Designing a minibinder against YtmI

A binder for this site on the putative N-acetyltransferase YtmI, from Bacillales, faced a mixed surface: tryptophan, proline and leucine side chains lay among polar groups and exposed backbone. The chemical problem was to cover the greasy parts without stranding polar atoms that had been bonded to water.

The target sequence was: MGKLAFYQATEDNVSEIKELTLKAYASIRDLGIHFAAATADDALVKKNINENICFYMKDEDATVATASIRMPWSPHHGPYEIPHIWWVAVDPQYKRKGYASKILDFVEQDYLAHQLHCPSVSLGTAKEHPWLADMYIKRGYQPVGEADLGKGHQTVYLEKLLLGTEYKKR

The starting binder, 75 residues long, was: SMADQIARFLSLGEGKKRSKKGKKYMIDVIINGGYDLEDLKAMEKVAEPFVKQGDKFAEELLKIIRKLIKEKEKQ

Computed backbone of the complex, before any changes:
Amino acid sequence: MGKLAFYQATEDNVSEIKELTLKAYASIRDLGIHFAAATADDALVKKNINENICFYMKDEDATVATASIRMPWSPHHGPYEIPHIWWVAVDPQYKRKGYASKILDFVEQDYLAHQLHCPSVSLGTAKEHPWLADMYIKRGYQPVGEADLGKGHQTVYLEKLLLGTEYKKR
Amino acid sequence: SMADQIARFLSLGEGKKRSKKGKKYMIDVIINGGYDLEDLKAMEKVAEPFVKQGDKFAEELLKIIRKLIKEKEKQ
Repeated sequence: MGKLAFYQATEDNVSEIKELTLKAYASIRDLGIHFAAATADDALVKKNINENICFYMKDEDATVATASIRMPWSPHHGPYEIPHIWWVAVDPQYKRKGYASKILDFVEQDYLAHQLHCPSVSLGTAKEHPWLADMYIKRGYQPVGEADLGKGHQTVYLEKLLLGTEYKKR
Repeated sequence: SMADQIARFLSLGEGKKRSKKGKKYMIDVIINGGYDLEDLKAMEKVAEPFVKQGDKFAEELLKIIRKLIKEKEKQ
């Protein structure tokens, strides 16, 4: 049923999103990843909420996942001048419940495709964690590039088509 | 909604925070998105105050949106 609910974050949600983000990224820090999101503070979360589109998902009363989108018209757009998903985090307490897939489905289909009519979306994932890229490929993403974003962080970029002739057939 | 995104973008004001390619992307999505009349009218309502303030991009958007509205109303 409709136990899952999706909300766009506002400044009232800064602490909630920060705590979820830090909890989700705690285990990743052991793997040497140093994303800005992995060291989030109030200012960084607030900046993301204000400049980008930040969604969070609730299962009943629990905030279990978040995902954000940097739009091509945002002050700091993504690398390919199309919508760019970033800041994806799931509460580790709720492993194997498919929450990552559910919030990504909402962002990709319900929001970007259906509400904004965007023809495609991009995202990046750590090169040293190839299972993340494999997961996105299984979701219909294709690798489109790589970048070195700083010390300890190499990124594989992927793109998924959402609209157009291929989307209409699906 | 796309109307909400237009409002956020126009609220940045004319200046360095509006990229040329971001504006082009927004126009392309509006033209090609197949929005229904309700959505187009919401976009029109959002853009009108910025046109009154002299915002040149809002003027461009409003012209496009109104053309699309007329096309939907003829069908």

All structures and outcomes here came from computer prediction, with nothing measured in an assay. In each candidate, substitutions were made in the binder of the best design so far, and the contact partners named belong to the target.

The first candidate carried Y25->H in helix 2, where tyrosine had rested against P72, W73, I82 and P83. Engineered into the starting design, it greatly loosened predicted binding and was dropped. No reliable bound structure emerged, perhaps because the smaller, more polar ring covered this nonpolar patch poorly.

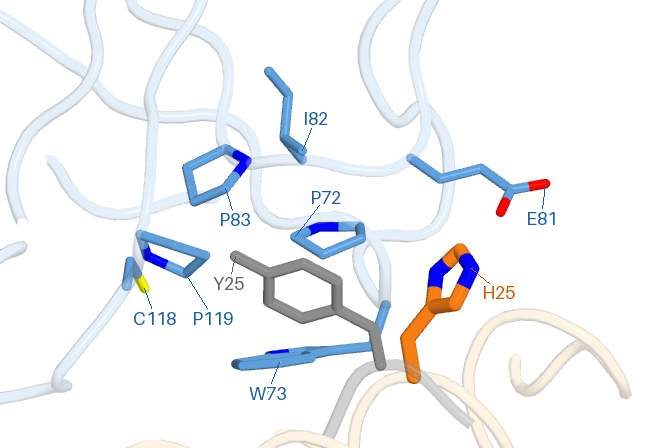
Y25->H near target P72, W73 and P83, with the old side chain gray, the new one orange and target residues blue. Here and below, any dashes link polar atoms that lie close in one sampled model; a bond that most other predictions lack is treated as absent in the text.

K21->A, also in helix 2, removed a lysine that formed a salt bridge with E81. Binding was expected to hold roughly level, and lysine stayed. Alanine hardly reached E81, so the charge pair probably contributed little, as is common when water competes for both charges.

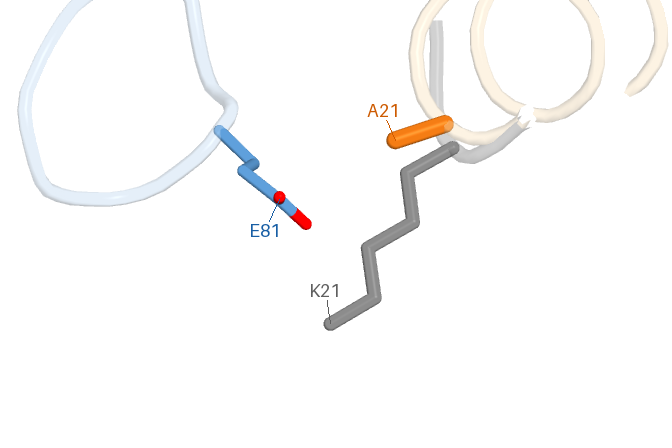
K21->A beside target E81.

The next candidate combined R8->K in helix 1 with G34->N in a loop. Arginine had hydrogen-bonded to the backbone of N50 and N52, while glycine had no lasting contact. Predicted binding rose, and both substitutions were carried forward. K8 only grazed the target, but N34 used its backbone to hydrogen-bond with Q115. Y25 also gained C118 and V29 gained L116, while M2 and Q5 left L116 and Q5 lost its bond to Y111. The anchored loop may have helped, though neither substitution was tested alone.

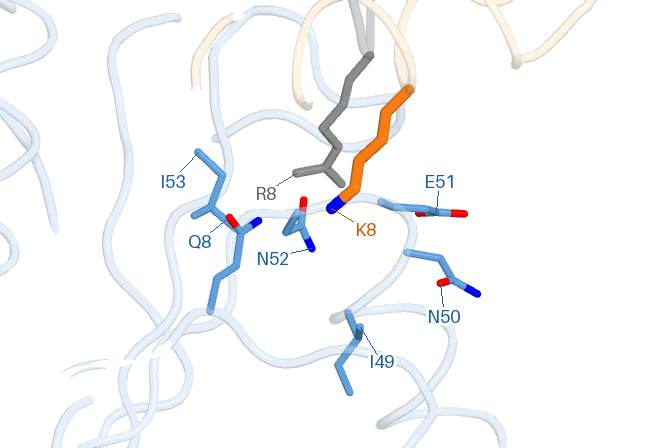
R8->K near target I49, N50 and N52.

F9->L altered a helix 1 ring lying on W73, and the accompanying K24->P altered a helix 2 residue with no steady partner. Modelled binding resembled that of the best design so far, and neither was adopted. Leucine still met W73 and proline made no regular contact, suggesting that an aliphatic side chain could serve at position 9.

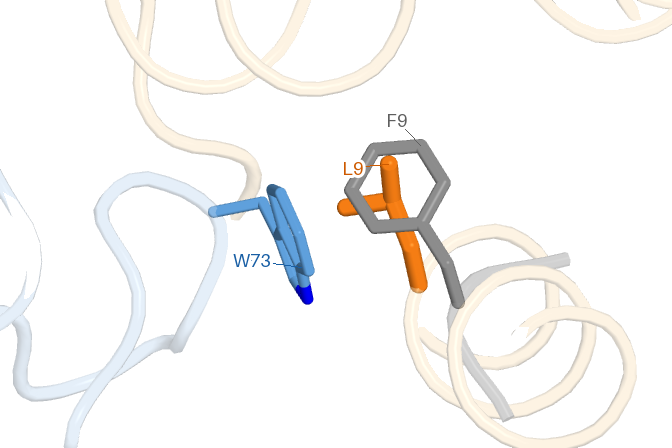
F9->L beside target W73.

G22->F and I31->N both lay in helix 2, where glycine had brushed P72 and W73 and isoleucine had no stable contact. The pair sharply weakened the predicted interaction and was discarded. F22 pressed on P72, H77 and E81, the binder shifted, and N34 lost its bonds to Q115. Crowding at position 22 was a plausible cause, although N31, still away from the target, could have disturbed the fold.

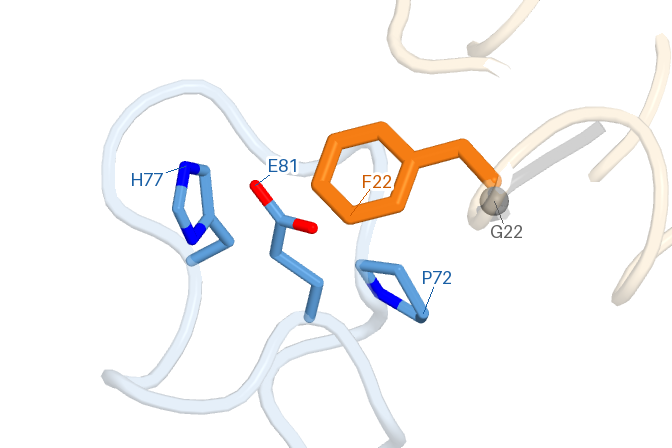
G22->F near target P72, H77 and E81, with the old binder laid onto the new pose.

R66->K changed a helix 4 residue that had no persistent contact with the target. The variant was expected to fall short of the best design so far, so arginine remained. Lysine made no contact either. Elsewhere K8 bonded to the backbone of N52 and N34 lost its bonds to Q115, but the contacts did not explain how a distant substitution could do this.

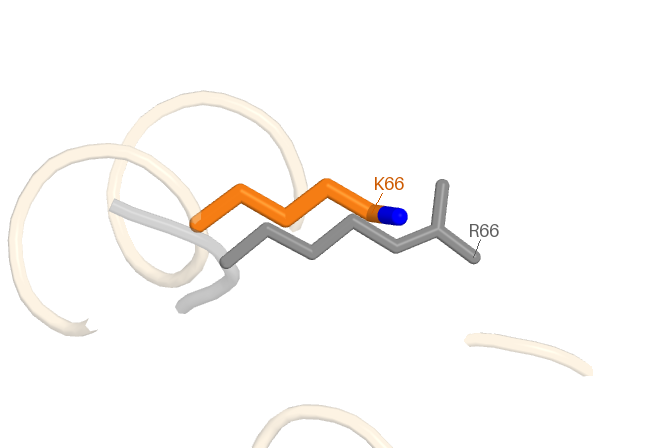
R66->K, with no target residue close enough to be drawn.

S1->R and F9->R replaced a terminal serine that skimmed Q8 and the phenylalanine on W73. Together they loosened predicted binding and were set aside. The backbone of R1 bonded to Q115 and R9 still lay on W73, but Y25 lost C118. A charge may have suited position 9 less than either nonpolar side chain had, though R1 could have shared the blame.

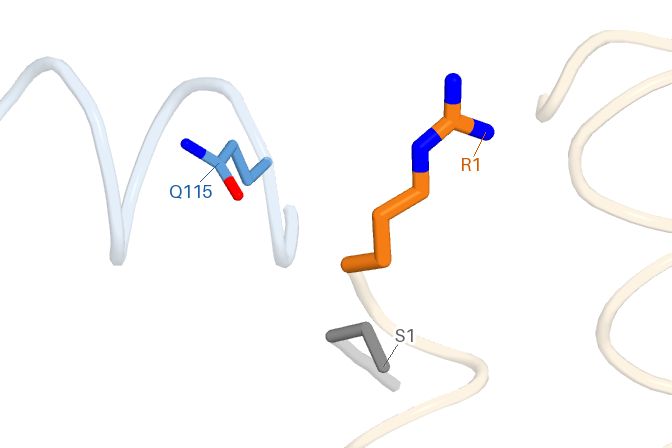
S1->R beside target Q115.

M2->F changed a helix 1 methionine that now touched W73 alone. Binding was expected to rise, and this candidate became the best design so far. Phenylalanine reached both W73 and L116, so its broad, rigid ring probably covered the space between them better than the flexible methionine had.

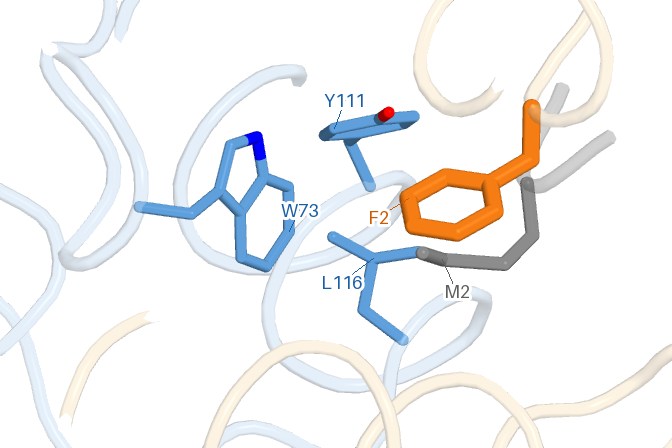
M2->F near target W73, Y111 and L116.

G22->E placed an acid where glycine had lightly touched P72 and W73. Predicted binding dropped steeply, no dependable pose was found, and glycine was retained. Together with the earlier phenylalanine variant, this suggested that the close approach of helix 2 left little room for a large side chain, charged or not.

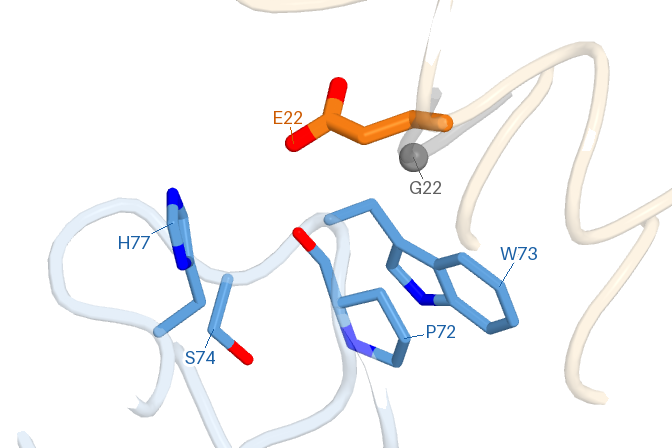
G22->E near target P72, W73, S74 and H77.

Y25->F took the hydroxyl off the ring that lay against P72, W73, P83 and C118. Computed binding trailed that of the best design so far, and tyrosine stayed. Phenylalanine kept the same partners, so the contacts left the loss unexplained. The hydroxyl may have improved the fit, although no hydrogen bond from it was evident.

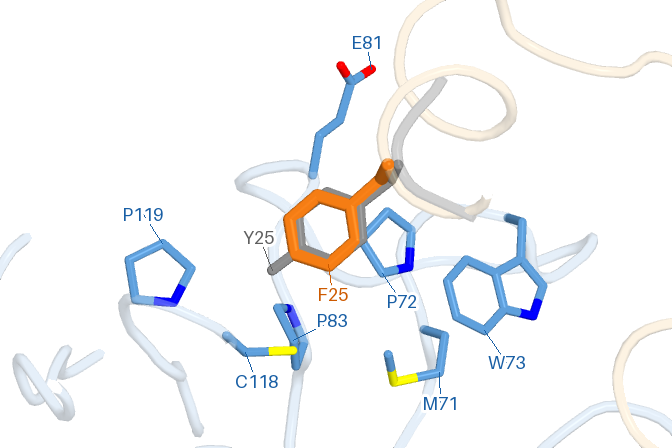
Y25->F among target P72, W73, P83 and C118.

Y25->W enlarged that same ring, while Y35->G removed a loop side chain in slight contact with Q115 and L116. This candidate greatly weakened the modelled interaction and went no further. Tryptophan added M71 to its partners, but the binder moved: F2 left W73, Q5 left I53, and K8 lost a bond to the backbone of I49. G35 only grazed H117. An oversized ring, a looser loop or both could have been responsible.

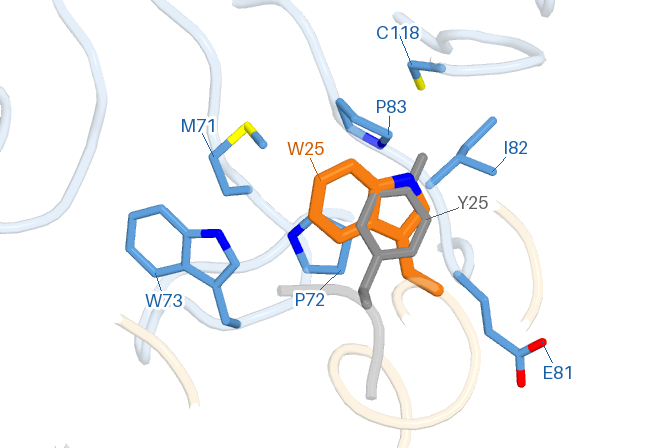
Y25->W among target M71, P72, W73, P83 and C118.

K8->H came with M26->F. The lysine had bonded to the backbone of I49 and leaned on N50, and the methionine, in helix 2, had touched W73. The variant was expected to fall far short of the best design so far and was not kept. Histidine bonded to the backbone of N50 instead and contacted E51, while F26 still met W73. Lost reach at position 8 or added bulk at 26 might have mattered, but the two could not be separated.

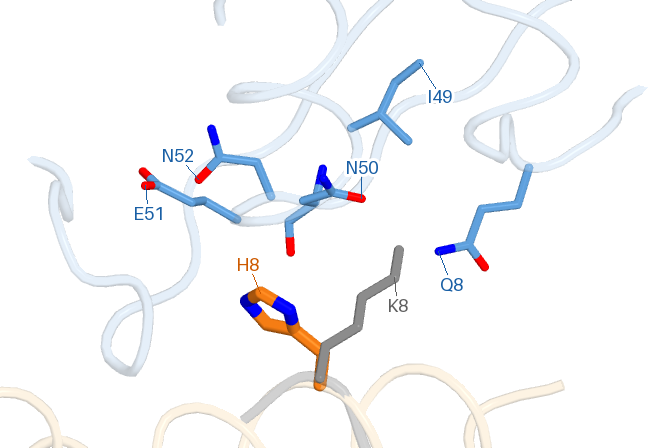
K8->H near target I49, N50 and E51.

F2->Y added a hydroxyl to the ring spanning W73 and L116. It loosened predicted binding greatly, so phenylalanine remained. Tyrosine touched the same residues, but V29 lost W73 and N34 lost a hydrogen bond to H114. The hydroxyl was probably hard to accommodate in these nonpolar surroundings.

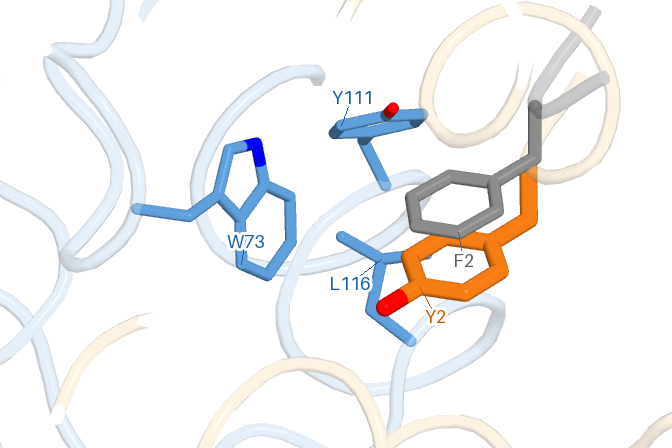
F2->Y near target W73, Y111 and L116.

K8->I and K21->R replaced the lysine bonded to the backbone of I49 and the one paired with E81. Binding was expected to fall, and both lysines stayed. Arginine preserved the salt bridge, whereas isoleucine lay against N50 without a hydrogen bond. New contacts from S1, Q5 and Y35 evidently did not compensate. Since position 21 had tolerated alanine, position 8 was the likelier, though unproven, cause.

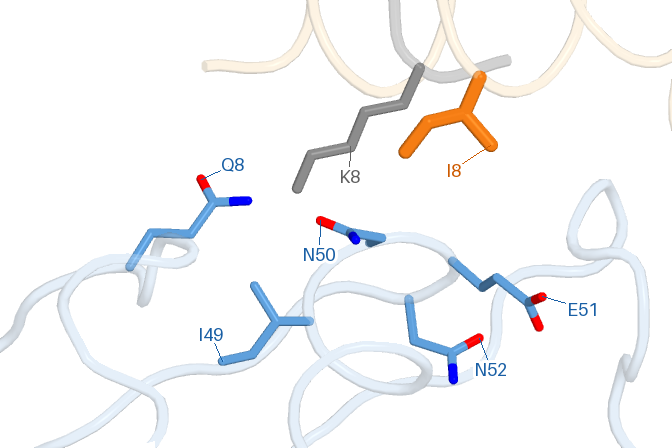
K8->I near target I49 and N50.

Y35->F removed the hydroxyl from the loop residue that had only skimmed Q115 and L116. Predicted binding rose, and the substitution was carried forward. Phenylalanine settled against L116, probably because a wholly nonpolar ring could approach leucine without the cost of stripping water from a hydroxyl.

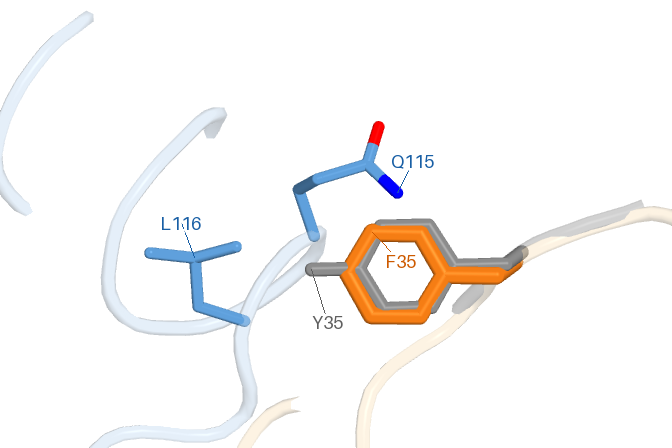
Y35->F beside target Q115 and L116.

L12->E put a charge in helix 1 where leucine had rested on P75. Modelled binding resembled that of the best design so far, and leucine was retained. Glutamate made only glancing contact with P75, suggesting that this packing was dispensable.

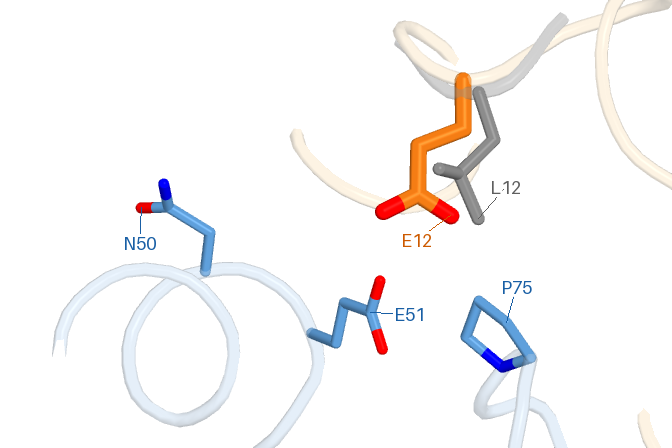
L12->E near target N50, E51 and P75.

The best design overall contained M2->F, R8->K, G34->N and Y35->F, and was predicted to bind far better than the start, with a confidently modelled interface.

Its sequence was: SFADQIAKFLSLGEGKKRSKKGKKYMIDVIINGNFDLEDLKAMEKVAEPFVKQGDKFAEELLKIIRKLIKEKEKQ

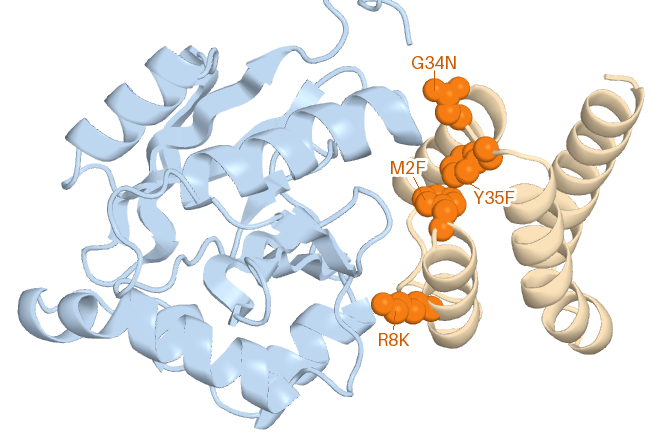
The final complex, with the target pale blue, the binder pale orange and side chains that differ from the start as orange spheres.

Overall, the predictions favored nonpolar cover for the target's W73 and L116, supplied by binder F2, F9, M26, V29 and F35. Phenylalanine was preferred to tyrosine at positions 2 and 35, but position 25, against target P72, W73, P83 and C118, did best with tyrosine. Around this core, the favored design used binder K8 to reach the backbone of target I49, and binder N34 to bond with target H114 and Q115. Binder positions 12 and 21 were forgiving. The predictions argued against large side chains at binder position 22, a hydroxyl at 2 and other rings at 25, and, less certainly because of accompanying substitutions, against a charge at 9 or replacing the lysine at 8.